# Reading a nanobody interface on a cysteine methyltransferase

The target is a cysteine methyltransferase, or possibly one domain of it, from a Candidatus Fermentithermobacillaceae bacterium: MFADIFEIVKQVPPGMVTTYGRIAQMAGYYGASRMVGRAMSEAPPGLPCHRVVNAQGRIAPCWPEQRALLEAEGVSFKANGCVDLAKHLW

The binder is a nanobody, and it starts from this sequence: EVQLVESGGGLVQAGGSLRLSCAASGRTDNIDIYGWFRQAPGKERTFVARIITSNGSTYYADSVKGRFTISRDNAKNTVYLQMNSLKPEDTAIYYCAALSNSRSEPYKLYWGQGTQVTVSS

Here is the predicted structure of the unmutated complex.
Amino acid sequence: MFADIFEIVKQVPPGMVTTYGRIAQMAGYYGASRMVGRAMSEAPPGLPCHRVVNAQGRIAPCWPEQRALLEAEGVSFKANGCVDLAKHLW
Amino acid sequence: EVQLVESGGGLVQAGGSLRLSCAASGRTDNIDIYGWFRQAPGKERTFVARIITSNGSTYYADSVKGRFTISRDNAKNTVYLQMNSLKPEDTAIYYCAALSNSRSEPYKLYWGQGTQVTVSS
């Protein structure tokens, strides 16, 4: 049951991102970032899953539209292709 | 089910100005964000600017900040990009984008067909 993870994902505002590890911490599942990744694969429609990145700010490699979605919300990327977490981490 | 049509592109000398327009039609009531992207020959499409429909908040890529202004006419479903102090490196196809968010189709990004902007030195 991933309902508490999904409630946290719902709260990420446009123009911000969070990480699998931060969601795990906020849900009380310390060290369980892989479980959050599994939960995201089961996410109901309508969740802003594009706003979730890994600890370095790396977007999902199998999701070609994710960067454009984030950029449309005003999220900046570094030269290495990661989100600029200093500006956009929620 | 959103259509976007760009216009206003053309040839301009460095230092000049152009105003791009993007007319939106179809189910435009679900559009949360309008944006402009551009693609130079042989390069990836890159972000230029966006405007949030609910509050008018704008955001710009560093390369255009202070020179370009995005705006919107709510009554006409039209988005503009005012481009001032144009440089040769601004040469690209400019694309309008719309981010729609509905229950049946969350976080859908629609694209126009693009308009060419060429800045000569």
């Amino acid at each position: 049951m991933f309902a508490d993870i999904f409630e946290i994902v719902k709260q990420v505002p446009p123009g911000m991102v969070t990480t699998y590890g931060r969601i795990a911490q906020m849900a009380g599942y310390y060290g369980a970032s892989r479980m959050v990744g599994r939960a995201m694969s089961e996410a109901p429609p309508g969740l802003p899953c594009h706003r979730v990145v890994n600890a370095q700010g790396r977007i999902a490699p199998c999701w070609p539209e994710q960067r454009a979605l984030l950029e449309a919300e005003g999220v900046s990327f570094k030269a290495n292709g990661c989100v600029d977490l200093a500006k956009h981490l929620w | 089910e959103v259509q976007l049509v760009e216009s206003g592109g053309g040839l301009v000398q460095a230092g000049g100005s152009l105003r791009l327009s993007c007319a939106a039609s179809g189910r435009t009531d679900n559009i949360d964000i309008y944006g402009w992207f551009r693609q130079a020959p042989g390069k990836e499409r890159t972000f230029v600017a966006r405007i949030i429909t609910s509050n008018g908040s704008t955001y710009y890529a560093d390369s255009v900040k202070g020179r370009f202004t995005i705006s919107r006419d709510n009554a006409k479903n039209t988005v503009y990009l005012q481009m001032n102090s144009l440089k040769p490196e601004d040469t690209a196809i400019y694309y309008c984008a719309a981010l729609s968010n509905s229950r049946s189709e969350p976080y859908k990004l629609y694209w126009g067909q693009g308009t060419q902007v060429t800045v000569s030195s």

The site on the target combines a helical stretch, including Ala68, Leu69, Glu71, Ala72 and Glu73, with loop residues such as Gly74 and the segment from Pro45 to Arg51. Numbering runs sequentially along each chain, without an antibody convention.

At the start, the nanobody meets the helix with Ile33 from its first binding loop (CDR1), Arg50 from CDR2, Leu109 from CDR3, and the framework residues Phe37, Phe47 and Trp111. Its Tyr59 rests on target Gly74, while its Pro106 and Tyr107 lie against the target loop running from Gly46 to His50.

All structures and changes in binding here come from computation, and none is a laboratory measurement. Each candidate is built on the best design so far, called the baseline, and compared with it.

## Isoleucine in place of Leu99, valine in place of Asn101

Both swaps are in CDR3, where Leu99 only grazes target Leu69 and Glu73, and Asn101 has no lasting contact. Introduced into the starting design, the pair produces a large predicted gain in binding and becomes the baseline.

Ile99 now packs against target Leu69 and Ala72, and Val101 against Gly46. Both side chains are nonpolar and branch close to the backbone, which plausibly helps them fit these surfaces, though their shares of the gain cannot be separated. Other contacts rearrange too: binder Ile52 reaches target Pro14, Phe47 moves from Glu71 to Gly74, and Phe37 takes up Ala72 as Ile33 and Arg50 leave it.

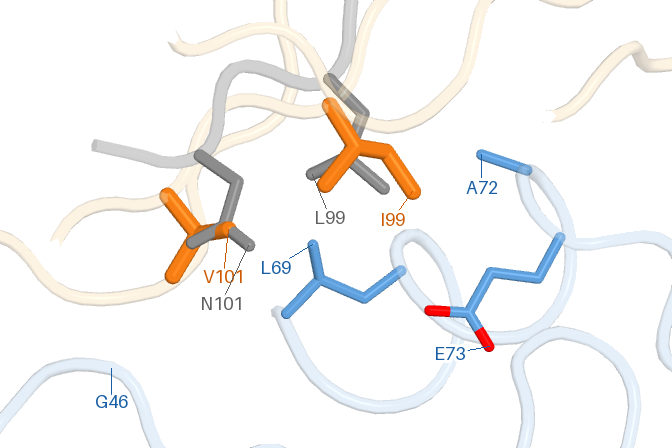
Positions 99 and 101 near target Gly46, Leu69, Ala72 and Glu73, with the old leucine and asparagine in gray, the new isoleucine and valine in orange and the target in blue. Dashes in these pictures mark polar contacts in a single prediction; the text goes by what most predictions agree on, which may be fewer bonds.

## Histidine in place of Tyr59, tyrosine in place of Val101

Tyr59 in CDR2 lies on target Gly74, and Val101 on target Gly46. Owing to these swaps, the modelled complex weakens sharply, and the baseline stands.

His59 keeps Gly74 and hydrogen-bonds to its backbone, while Tyr101 leaves Gly46 and bonds to target Glu73. The whole nanobody shifts, and its Ile33 loses Glu73 and its Phe47 loses Gly74. Either swap could be responsible, but the new hydrogen bonds apparently do not repay the disturbed packing.

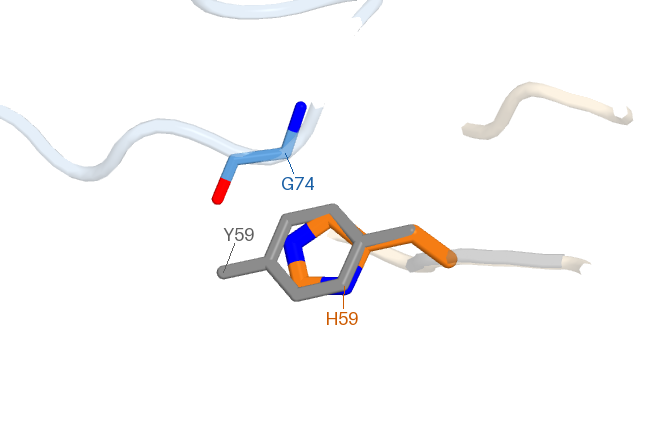
Histidine in place of Tyr59 beside target Gly74, with the old binder laid onto the new pose.

## Valine in place of Ile52

Ile52 in CDR2 packs against target Pro14. The valine mutant should bind the target more avidly than the baseline, and it takes over that role.

Val52 touches the same proline with one carbon fewer. The shorter side chain may sit more comfortably against the rigid ring, although the contacts alone do not explain the gain.

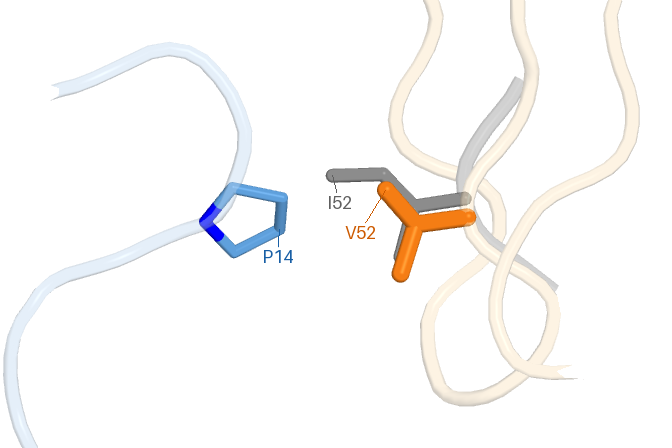
Valine in place of Ile52 beside target Pro14.

## Valine in place of Arg103

Arg103 in CDR3 only brushes target Pro45. Introduced into the baseline, valine produces essentially no change in predicted binding and is not kept.

Val103 brushes Pro45 just as lightly. Since losing both length and charge matters so little, this position probably lies at the margin of the interface.

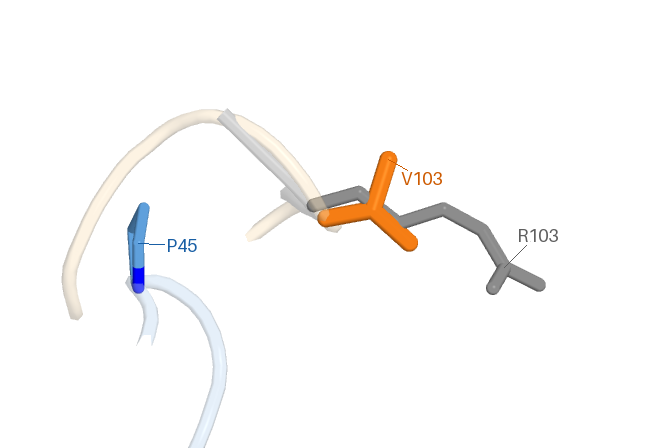
Valine in place of Arg103 near target Pro45.

## Phenylalanine in place of Tyr59, tryptophan in place of Tyr107

Tyr59 covers target Gly74, and Tyr107 in CDR3 nestles among target Leu47, Pro48, His50 and Leu69. With these swaps, the complex is predicted to weaken greatly, so both are dropped.

Phe59 still covers Gly74. Trp107 keeps the tyrosine's partners, adds Gly46 and hydrogen-bonds to the backbone of Gly46 and Leu47, but binder Val101 loses its hold on Gly46. The larger ring may displace that valine, or the missing hydroxyl at 59 may matter. Either way, more contacts need not mean a better design.

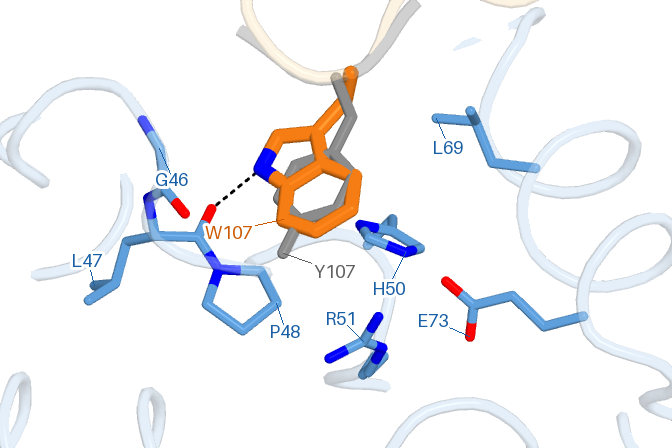
Tryptophan in place of Tyr107 among target Gly46, Leu47, Pro48, His50, Arg51, Leu69 and Glu73.

## Alanine in place of Val101, asparagine in place of Tyr107

Val101 meets target Gly46, and Tyr107 spans the target's loop and helix from Leu47 to Leu69. This double mutant should bind far less avidly than the baseline, which stays.

No reliable placement of the nanobody emerges, so new contacts cannot be read. Both swaps shrink a packing side chain, and together they probably remove too much of the surface that holds CDR3 on the target.

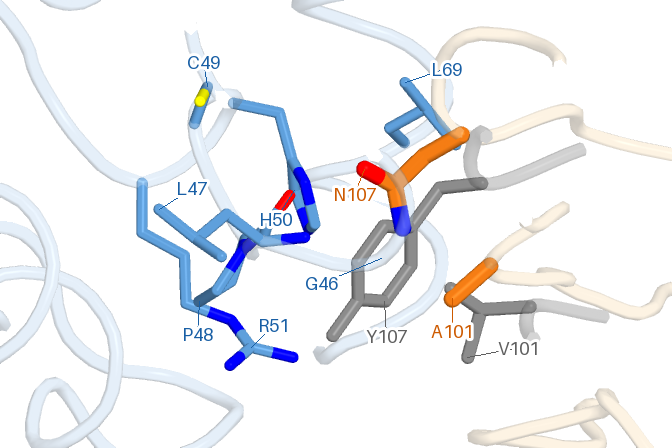
Alanine in place of Val101 and asparagine in place of Tyr107, with target Gly46 through Arg51 and Leu69.

## Isoleucine in place of Val101, histidine in place of Tyr107

The starting contacts are again Val101 on target Gly46 and Tyr107 on Leu47, Pro48, His50 and Leu69. Introduced into the baseline, these swaps produce a large predicted loss in binding and are set aside.

Here too the docking is uncertain. Histidine is aromatic, but smaller and more polar than tyrosine, so it may fill this largely nonpolar patch poorly. Isoleucine's extra carbon could also contribute.

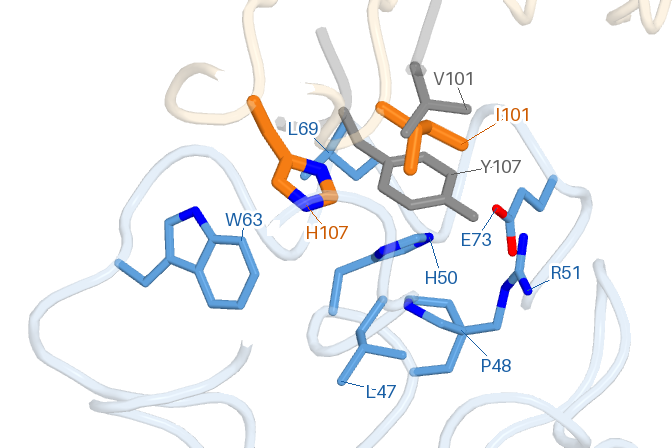
Isoleucine in place of Val101 and histidine in place of Tyr107, with target Leu47, Pro48, His50, Arg51, Trp63, Leu69 and Glu73.

## Serine in place of Val101

This candidate changes only the valine that packs on target Gly46. Owing to the serine, the modelled complex weakens, and valine stays.

Ser101 makes no persistent contact, and binder Tyr107 picks up Gly46 instead. Glycine has no side chain, so its backbone lies open to a neighbour. Valine's methyl groups seem to cover it in a way that small, polar serine cannot.

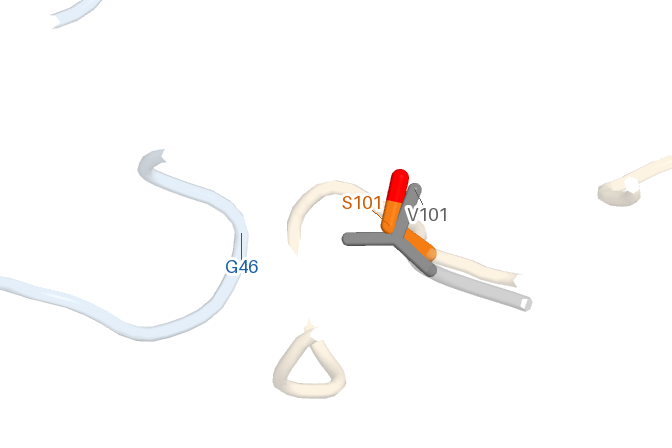
Serine in place of Val101 near target Gly46.

## Arginine in place of Ile33

Ile33 in CDR1 packs against target Glu73. The arginine mutant should bind much less avidly than the baseline and is discarded.

Arginine beside glutamate might suggest a salt bridge, yet the prediction settles on no dependable arrangement. A likely reading is that this spot needs compact packing, with little room for a long, charged side chain. Binder Arg50 also already engages Glu73.

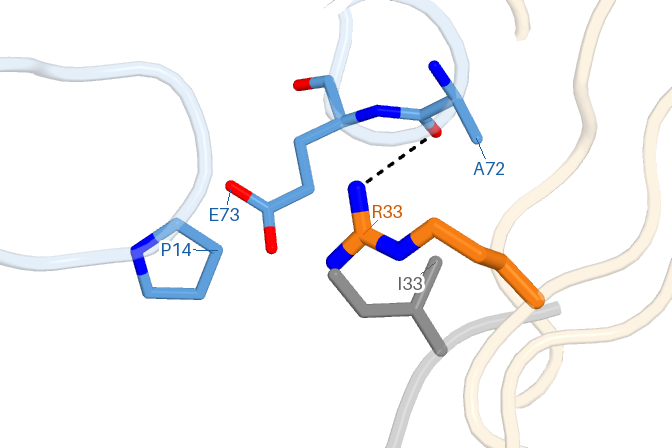
Arginine in place of Ile33, with target Pro14, Ala72 and Glu73.

## Glycine in place of Ser104

Ser104 in CDR3 makes only glancing contact with target Pro45. Introduced into the baseline, glycine produces a predicted loss in binding and is not adopted.

Gly104 still skims Pro45. Binder Ile33 gains target Pro14, Tyr107 gains Gly46, and binder Glu105 forms a backbone-to-backbone hydrogen bond with Gly46. These additions do not explain the loss; glycine's flexibility may make the bound loop shape costlier to hold.

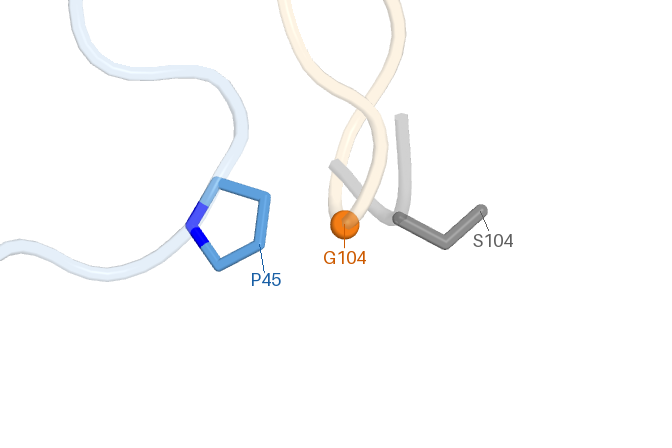
Glycine in place of Ser104 near target Pro45.

## Threonine in place of Ser100, arginine in place of Lys108

In CDR3, Ser100 has no regular partner on the target, and Lys108 just grazes target Leu69. Owing to these swaps, the complex is predicted to strengthen, and this candidate becomes the baseline.

Thr100 still makes no steady contact and Arg108 still only grazes Leu69, so the contacts offer no explanation. One or both may help support the loop that presents Ile99, Val101 and Tyr107.

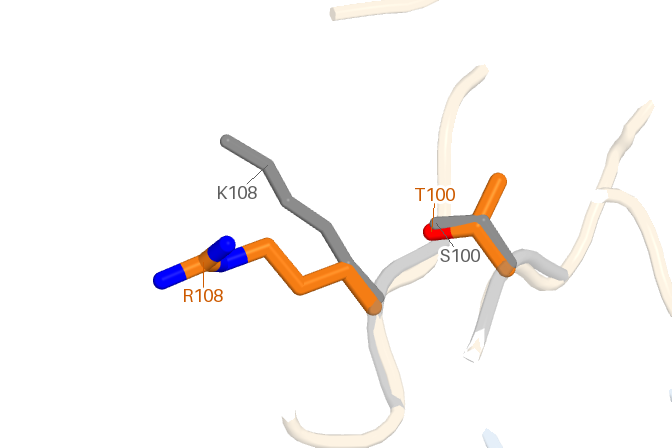
Threonine in place of Ser100 and arginine in place of Lys108, with no target residue close enough to draw.

## Asparagine in place of Asp32, proline in place of Arg103

Asp32 in CDR1 lightly touches target Arg51, as Arg103 does target Pro45. The double mutant should bind about as well as the baseline, which is retained.

Asn32 stays at the fringe of Arg51, and Pro103 skims Pro45 and Gly46. The negative charge at 32 seems to contribute little, unless the two swaps offset each other.

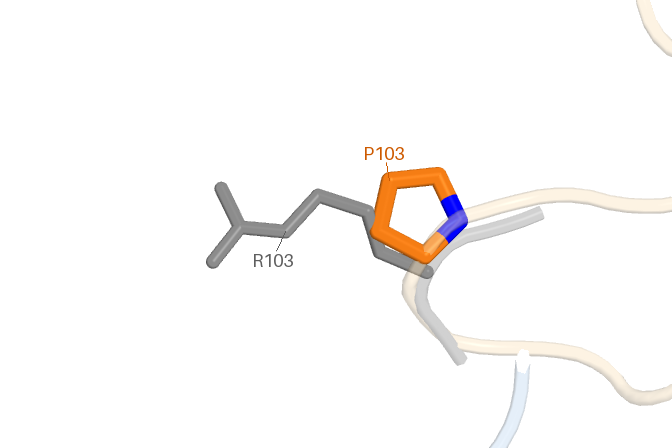
Proline in place of Arg103, with no target residue close enough to draw.

## Leucine in place of Asn30

Asn30 in CDR1 has no lasting contact with the target. Introduced into the baseline, leucine produces no appreciable change in predicted binding and is left behind.

Leu30 finds no partner either, and a nonpolar side chain presumably adds little without a surface to bury against.

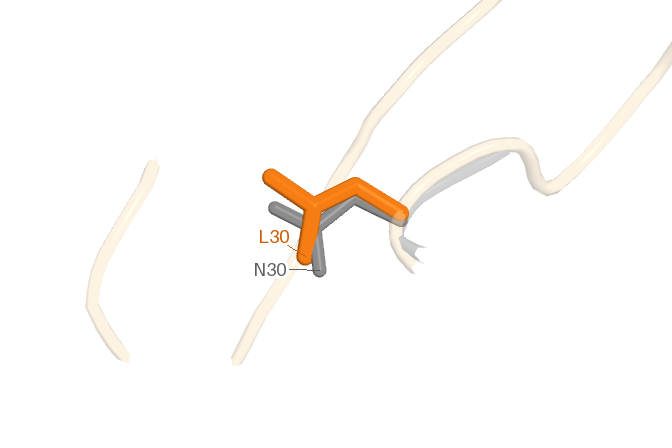
Leucine in place of Asn30, with no target residue close enough to draw.

## Leucine in place of Ile31, proline in place of Arg103

Ile31 in CDR1 makes no steady target contact, while Arg103 brushes target Pro45. With this pair, the modelled complex weakens, and the baseline holds.

Leu31 remains out of contact, and Pro103 skims Pro45 and Gly46. Because the same proline is tolerated alongside Asn32, suspicion falls on Leu31, perhaps through the shape of CDR1, though it is not tested alone.

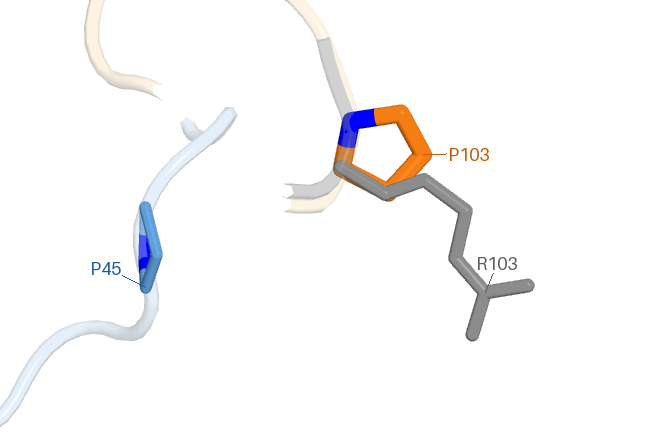
Proline in place of Arg103 near target Pro45.

## Valine in place of Tyr34, proline in place of Arg103

Tyr34 in CDR1 has no consistent target partner, and Arg103 has only its light touch on Pro45. This mutant should bind much as the baseline does, and it is not carried forward.

Val34 also stays clear of the target, and Pro103 grazes Pro45. This supports the view that position 103 is permissive.

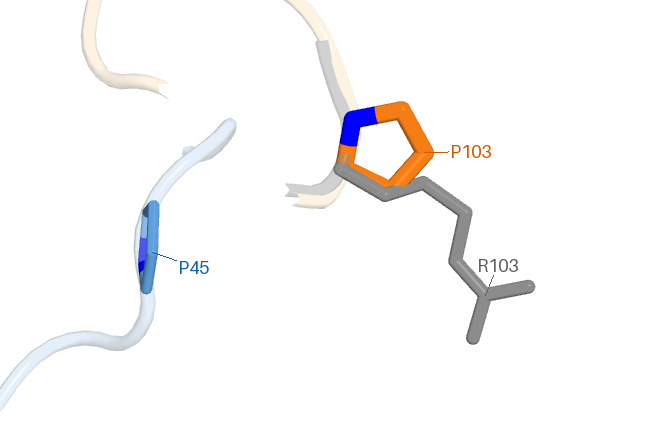
Proline in place of Arg103 beside target Pro45.

## Threonine in place of Val101

Val101 packs on target Gly46, and threonine has nearly its shape, with a hydroxyl replacing one methyl group. Introduced into the baseline, the swap produces a predicted loss in binding, so valine remains.

Thr101 only skims Gly46, and binder Tyr107 picks up that residue, as it does with serine at 101. Branching alone therefore seems insufficient, and valine's nonpolar character probably matters.

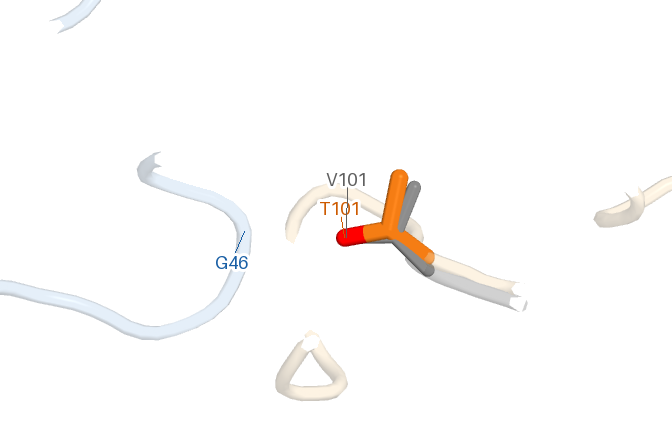
Threonine in place of Val101 near target Gly46.

## What this target wants from a binder

The best design overall carries valine in place of Ile52, isoleucine in place of Leu99, threonine in place of Ser100, valine in place of Asn101 and arginine in place of Lys108. It is predicted to bind far better than the starting nanobody, with a confidently modelled interface.

Its sequence is: EVQLVESGGGLVQAGGSLRLSCAASGRTDNIDIYGWFRQAPGKERTFVARIVTSNGSTYYADSVKGRFTISRDNAKNTVYLQMNSLKPEDTAIYYCAAITVSRSEPYRLYWGQGTQVTVSS

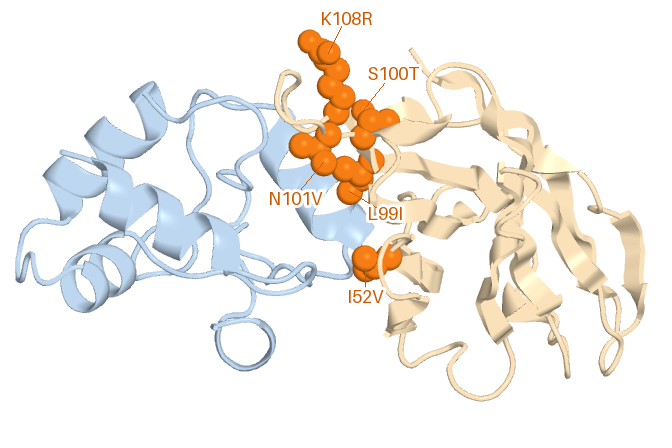
The whole final complex, with the target in pale blue, the binder in pale orange and the side chains that differ from the start as orange spheres.

The predictions favor compact, nonpolar side chains at close contacts: binder Ile99 on target Leu69 and Ala72, Val101 on Gly46, Val52 on Pro14 and Ile33 on Glu73. They also favor keeping Tyr107 against target Leu47, Pro48, His50 and Leu69, and Tyr59 on Gly74, although every replacement of these tyrosines comes paired with another swap.

The rest of the modelled interface is never varied. Binder Phe37 packs on target Glu71 and Ala72, Phe47 on Gly74 and Leu109 on Ala68, while Arg50 hydrogen-bonds to the backbone of Glu73. Thr100 and Arg108 are favored as a pair despite having little direct contact, and positions 30, 32, 34 and 103 appear tolerant of the swaps tried.

The predictions argue against small polar residues at 101, arginine at 33, glycine at 104 and, less certainly, leucine at 31. They also disfavor trading existing packing for extra hydrogen bonds.